A leucine in a strand of this target, a Rieske domain-containing protein from Agrilactobacillus, offers a binder both a greasy side chain and a backbone open to hydrogen bonding. The starting nanobody meets it with its CDR2 loop. Every structure and outcome here is computed, not measured.

Target: MADIPLKMGLEVQNGAQSMAIFKLSDTEVYAIGNICPHRQGPLADGMVTGKAVICPLHSWQISLLNGEPLLENAGKAGVPTYETIIEAGKLYVMVD

Starting nanobody: EVQLVESGGGLVQAGGSLRLSCVASGITLSGNQVAWYRQPPGNERDWVATIYLSLEIYADSVKGRFTVSRDNAKNTLYLQMNSLEPEDTATYYCWDNNNRIWGQGTLVTVSS

Co-folded model of the target and the binder:
């Protein structure tokens, strides 16, 4: 956990899927699909603001909580989310 | 020359355990995103587990039974496989995502 950077995305592959991991604190980590639904921008490269990430290509804001677009893009297609578990200083992501 | 070499495969009865090793040469595994995959006979290669920093991710079918780990001093990735089932039978491959290379594979056969 300590070696995971704060408020910076990590891109992780789990087979064919690409995920973005965002650590907001030692007890608050989010895992979402990495591919922005608009133009496939990598969300792991986006800027974290509050509990959302700003896609680096066209500035869509995507909620880290539920993977849904926010503001003017609300109601459009989002990204999947994955449950995270922090245990004994390790981060586990529940995929599939 | 860059390579990943898996070992530790073999024949084991259901309920048994094996530990696989993947030794890297020509590259350093520490700090890289590294993973285990497996290819059951006659099927495509399936993802098993990934380790990256303190992050560990497991396929649902192996959670609680398999543990991925890394020994940076030995430049080696491990897969501890417990409570093995016949459906775990496959050739197991090591993958370094940063360098995009595969190992040669090690065969695991689980008999009932």
């Amino acid at each position: 956990m300590a070696d995971i950077p704060l408020k910076m995305g990590l891109e992780v592959q789990n087979g064919a899927q690409s995920m973005a991991i965002f650590k907001l604190s030692d007890t608050e980590v989010y895992a979402i699909g990495n591919i922005c639904p608009h133009r496939q921008g990598p969300l792991a490269d986006g800027m974290v603001t509050g509990k959302a990430v700003i896609c680096p290509l066209h500035s869509w804001q995507i909620s880290l909580l539920n993977g849904e677009p926010l503001l003017e893009n609300a109601g459009k297609a989002g990204v999947p989310t994955y449950e995270t578990i922090i245990e004994a200083g390790k981060l586990y992501v529940m995929v599939d | 020359e860059v390579q990943l070499v898996e070992s530790g495969g073999g024949l084991v009865q259901a309920g048994g355990s094996l530990r696989l090793s993947c030794v890297a040469s020509g590259i350093t595994l520490s700090g890289n995103q590294v993973a285990w995959y497996r290819q059951p006979p006659g099927n495509e290669r399936d993802w098993v587990a990934t380790i990256y920093l303190s992050l560990e991710i497991y396929a649902d079918s192996v959670k609680g039974r398999f543990t991925v780990s890394r020994d940076n001093a030995k430049n080696t990735l491990y897969l501890q496989m417990n409570s093995l089932e016949p459906e775990d039978t496959a050739t197991y491959y090591c993958w370094d995502n940063n360098n995009r290379i595969w190992g040669q594979g090690t065969l695991v056969t689980v008999s009932s």

Numbering runs sequentially along each chain, with no antibody scheme. Each mutant is compared with the template, the best design so far, and replacements are always in the binder.

What does Leu55 to Ile do in CDR2? Prediction: the mutant ranks better and becomes the template. Leucine rests on the target's Val12 and Leu91, whereas isoleucine keeps Leu91 and trades Val12 for Ile4 and Ile21. Branching closer to the backbone probably suits this hydrophobic pocket.

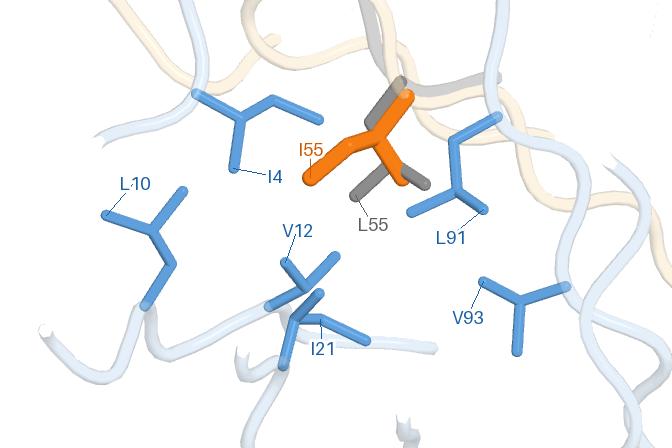
Leu55 to Ile among target Ile4, Val12, Ile21 and Leu91, with the old side chain gray, the new one orange and the target blue. In every panel, a dashed line is a polar contact in that particular model; only those that persist from model to model count as bonds in the text.

How does Tyr52 to Ile fare alongside Ile55 to Tyr? Prediction: it scores below the template. Position 52 still touches the target's Leu10, but Tyr55 leaves Ile21 and Leu91 and hydrogen-bonds to Lys23 and the Ile4 backbone. The pose shifts, and the binder's Thr50 and Ser54 lose hydrogen bonds. The ring may be too large for the pocket, though neither replacement is tested alone.

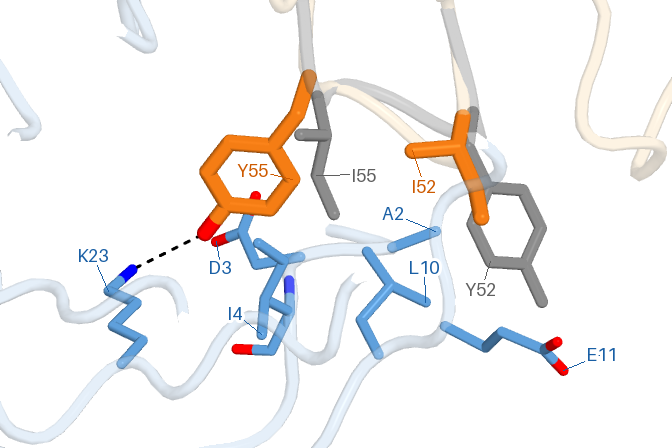
Ile55 to Tyr and Tyr52 to Ile near target Ile4, Leu10 and Lys23, with the old binder laid onto the new pose.

What about Leu53 to Tyr with Glu56 to Asp? Prediction: the modelled interface deteriorates. Tyr53 keeps the target's Asp3 and adds Leu10. The shorter Asp56 retains the salt bridge to target Lys90 but loses a backbone hydrogen bond with Val93. These small changes do not settle which replacement is responsible.

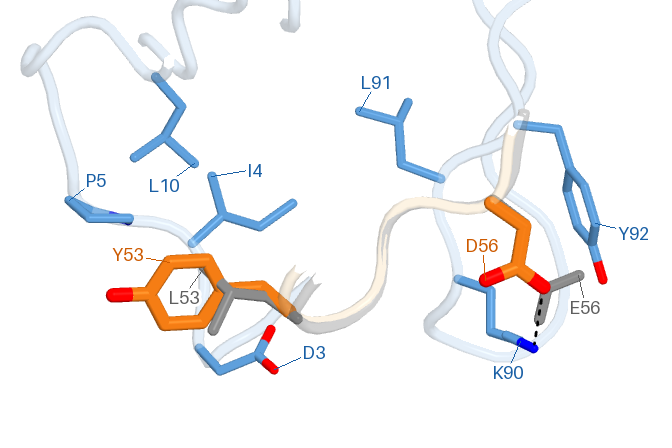
Glu56 to Asp and Leu53 to Tyr beside target Asp3, Leu10, Lys90 and Tyr92.

What follows from Ile57 to Val plus Asn97 to His? Prediction: a gain, and both replacements enter the template. Valine stays on the target's Met19 and Val93 while releasing Val12 and Val95. In CDR3, histidine settles against target Gln13, which asparagine only grazed. The binder's Tyr58 and Asp60 gain backbone hydrogen bonds along target Val93 and Val95, perhaps because the smaller valine lets the chains approach, but the credit cannot be divided.

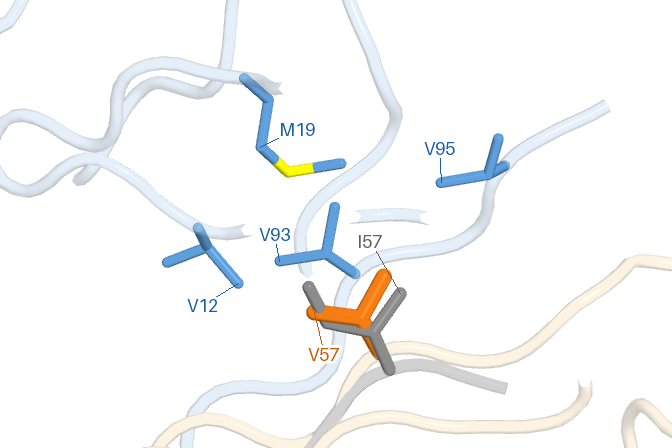
Ile57 to Val facing target Val12, Met19, Val93 and Val95.

What happens with Gln33 to Asn and Leu53 to Gly? Prediction: the ranking is about level, and the template stays. In CDR1, Gln33 hydrogen-bonds to the backbone of target Glu11 and Gln13, while the shorter asparagine merely brushes Leu10 and Glu11. Glycine gives up target Asp3. The pose shifts, and new framework contacts, including a hydrogen bond from the binder's Tyr37 to target Gln13, may compensate.

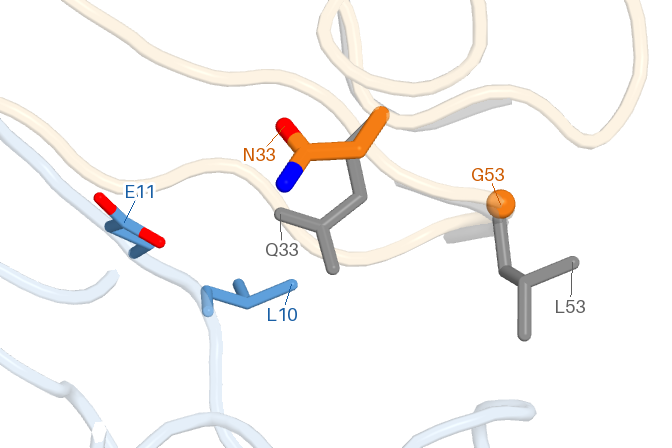
Gln33 to Asn and Leu53 to Gly near target Leu10 and Glu11, with the old binder laid onto the new pose.

What is the effect of Leu53 to Phe with Ser54 to Trp? Prediction: the mutant ranks far worse. Phe53 touches the target's Asp3 as leucine did. Trp54 lies against target Met1, Ile4 and Leu91, but forfeits serine's hydrogen bonds to Met1 and Asp3. Added bulk seems a poor substitute for that polar anchor, although Phe53 may contribute.

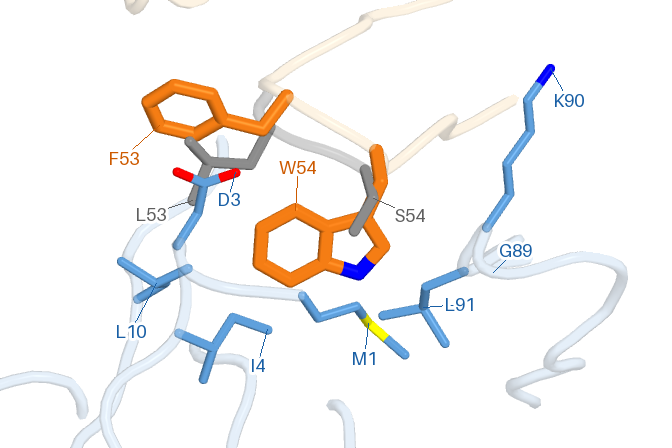
Ser54 to Trp and Leu53 to Phe by target Met1, Asp3, Ile4 and Leu91.

And Leu53 to Phe with Ile55 to Gln? Prediction: a large loss. No reliable pose emerges, so there are no new contacts to read. A polar amide would plausibly be costly to bury among the target's Ile4, Ile21 and Leu91, but Phe53 again clouds the attribution.

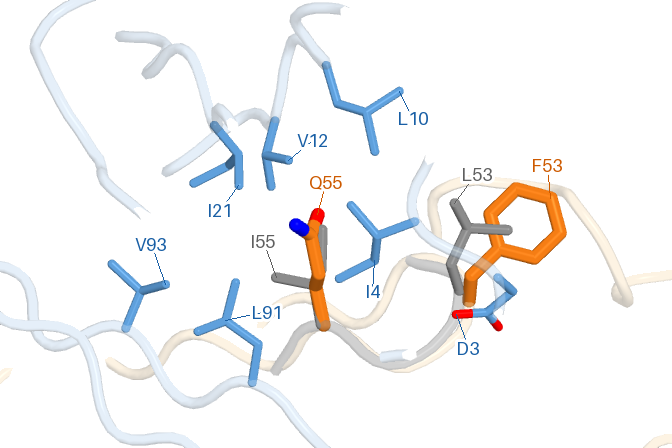
Ile55 to Gln and Leu53 to Phe near target Asp3, Ile4, Ile21 and Leu91, with the mutant laid onto the template's pose.

What does the reversal, Ile55 to Leu, do now? Prediction: it scores below the template. Leucine returns to the target's Val12 and Leu91, abandoning Ile4 and Ile21, and the binder's Thr50 loses its hydrogen bond to the backbone of target Gln13. Since the two side chains are isomers, shape is the likely difference.

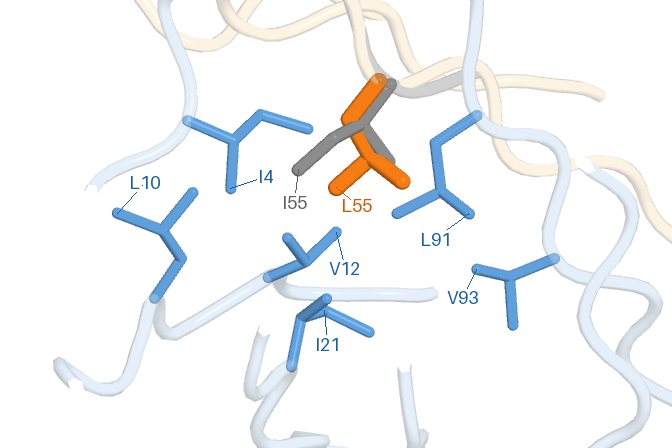
Ile55 to Leu among target Ile4, Val12, Ile21 and Leu91.

How does Glu56 to Asp behave alone? Prediction: essentially no change, so Glu56 remains. Aspartate preserves the salt bridge to target Lys90, the contact with Tyr92 and the backbone pairing with Leu91 and Val93. Either acid appears to serve. That casts suspicion on Tyr53 in the earlier pairing, though the template has since changed.

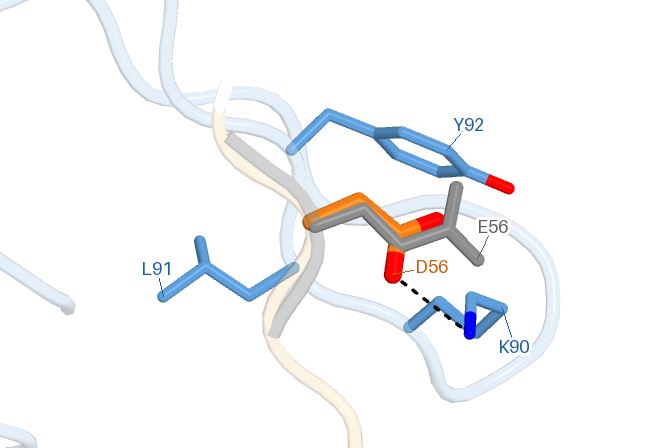
Glu56 to Asp beside target Lys90, Leu91 and Tyr92.

Where do Val34 to Leu and Tyr58 to Leu lead? Prediction: the modelled interface improves, and both are carried forward. Position 34 has no stable target contact before or after. Leu58 loses tyrosine's packing on target Tyr92 and its backbone bonds to Val93 and Val95, only skimming the latter. The binder's Val57 gains target Val95, but its Asp60 loses a bond there. The contacts do not explain this gain.

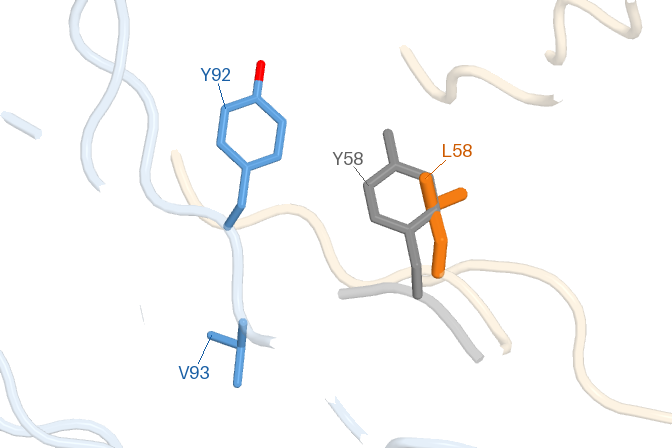
Tyr58 to Leu near target Tyr92 and Val93.

What comes of Ile55 to Arg with His97 to Gly? Prediction: the mutant scores far below the template. The model finds no trustworthy pose. Arginine would bring a long, charged side chain to the hydrophobic pocket, and glycine has none to lay against target Gln13. Either could matter.

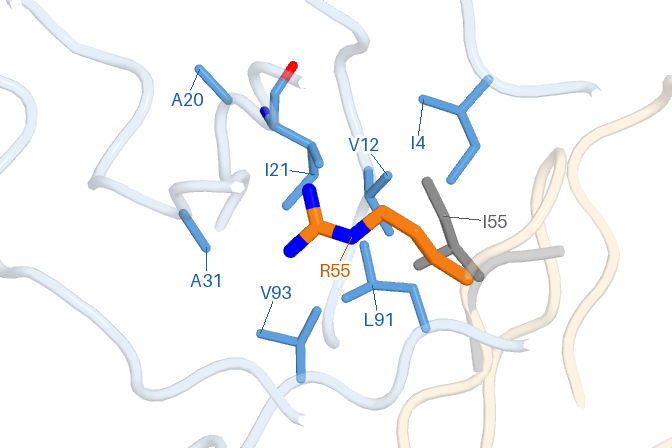
Ile55 to Arg near target Ile4, Val12, Ile21 and Leu91, with the mutant laid onto the template's pose.

How does Gln33 to Glu compare? Prediction: it ranks worse. Glutamate still touches the target's Val12 and bonds to the Gln13 backbone, but the hydrogen bond to the Glu11 backbone disappears. Glutamine's amide can both donate and accept, whereas a carboxylate only accepts, and its charge may also be unwelcome near target Glu11.

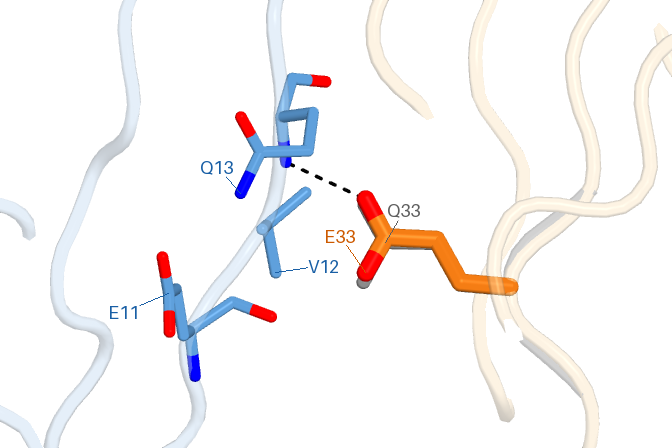
Gln33 to Glu against target Glu11, Val12 and Gln13.

What if Gln33 to Asn is combined with Ile55 to Leu? Prediction: the modelled interface deteriorates sharply. Asn33 loses the backbone bonds to target Glu11 and Gln13, and Leu55 leaves Ile4 and Ile21. Both end up on target Leu10 in a shifted pose that also costs the binder's Thr50 and Ser54 hydrogen bonds. Each replacement did less harm in earlier mutants, so loosening both anchors together may be the problem.

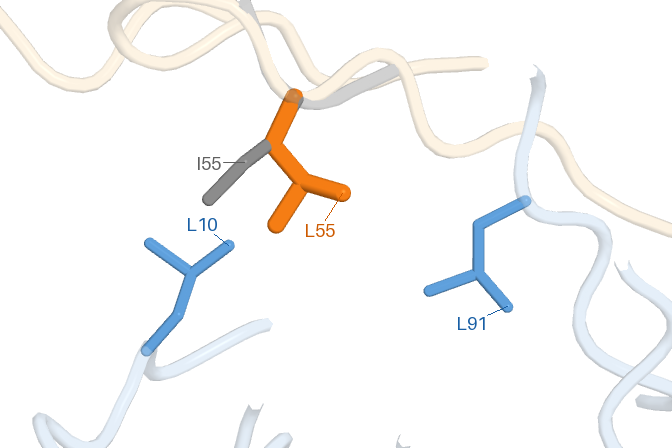
Ile55 to Leu by target Leu10 and Leu91, with the old binder laid onto the new pose.

What about Leu53 to Gly with His97 to Lys? Prediction: the loss is large. Gly53 scarcely reaches the target's Asp3, and the binder's Tyr52 comes off target Leu10. Lys97 touches target Gln13 as histidine did. Gly53 appeared earlier in a level mutant, which hints at lysine or the combination, but the contacts leave the size of the drop unexplained.

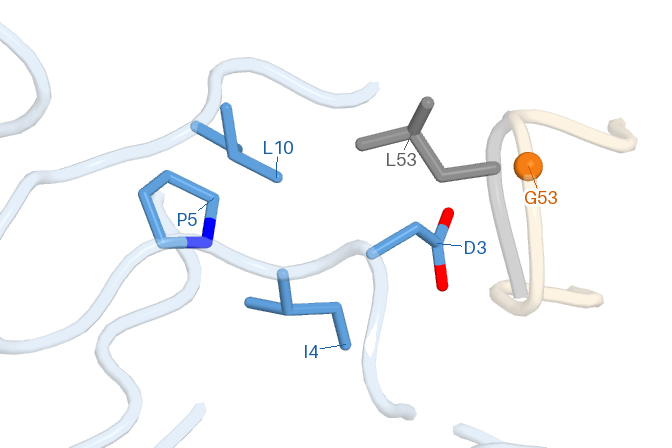
Leu53 to Gly near target Asp3, Ile4, Pro5 and Leu10.

How do Ser54 to Phe and Val57 to Ala fare? Prediction: this mutant ranks far worse. Phe54 spreads over the target's N-terminal residues, Lys90 and Leu91 but, like tryptophan, loses the hydrogen bonds to Met1 and Asp3. Ala57 hardly reaches target Met19, Val93 and Val95, where valine packed. Lost polar bonds and an underfilled patch could both contribute.

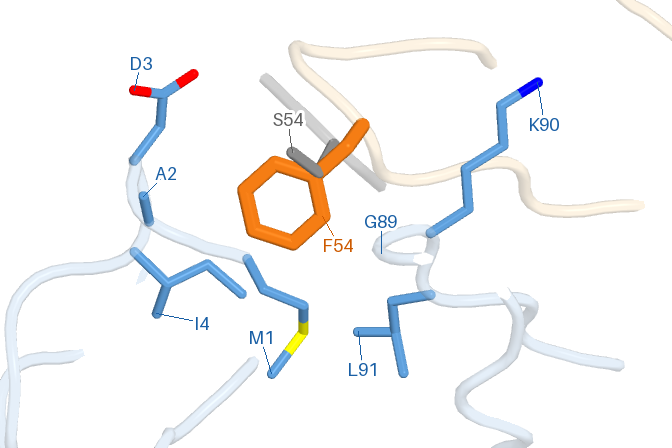
Ser54 to Phe among target Met1, Asp3, Ile4, Lys90 and Leu91.

What is the result of Tyr52 to Phe with Ser54 to Asp? Prediction: it scores below the template. Phe52 keeps the contact with target Leu10. Asp54 hydrogen-bonds to the backbone of target Met1, Ala2 and Asp3, but places its negative charge beside Asp3. Repulsion is a reasonable explanation, though the loss of tyrosine's hydroxyl is not tested separately.

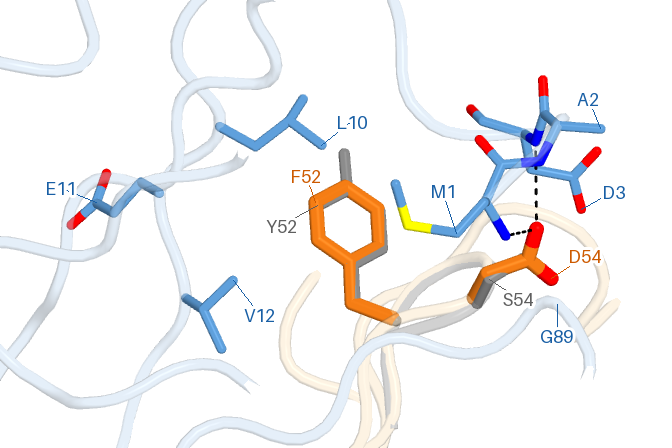
Ser54 to Asp and Tyr52 to Phe near target Met1, Ala2, Asp3 and Leu10.

The best design overall carries Val34 to Leu, Leu55 to Ile, Ile57 to Val, Tyr58 to Leu and Asn97 to His. It ranks far better than the starting nanobody, and its interface is predicted with confidence.

Final nanobody: EVQLVESGGGLVQAGGSLRLSCVASGITLSGNQLAWYRQPPGNERDWVATIYLSIEVLADSVKGRFTVSRDNAKNTLYLQMNSLEPEDTATYYCWDHNNRIWGQGTLVTVSS

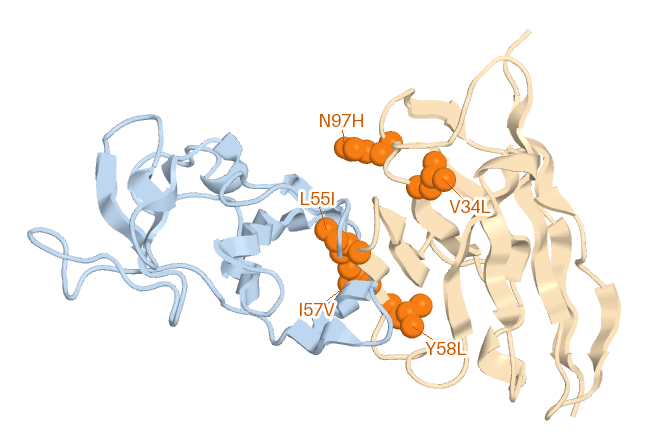
The whole final complex, with the target pale blue, the binder pale orange and side chains that differ from the start as orange spheres.

For this target, the predictions favor a CDR2 that pairs with the backbone of target Leu91 and Val93. Binder position 54 is best small, neutral and polar, with serine bonding to target Met1 and Asp3. Position 55 prefers isoleucine against target Ile4, Ile21 and Leu91. Either acid at 56 meets target Lys90, and valine at 57 covers target Met19, Val93 and Val95. On the target's Glu11 to Gln13 stretch, the favored arrangement has the binder's Gln33 and Thr50 bonding to the backbone and His97 resting on Gln13.

The predictions disfavor glutamate at binder position 33 and leucine at 55. Less certainly, because these came in pairs, they argue against aromatic rings at 53 to 55, aspartate at 54, polar or charged side chains at 55, alanine at 57, and glycine or lysine at 97.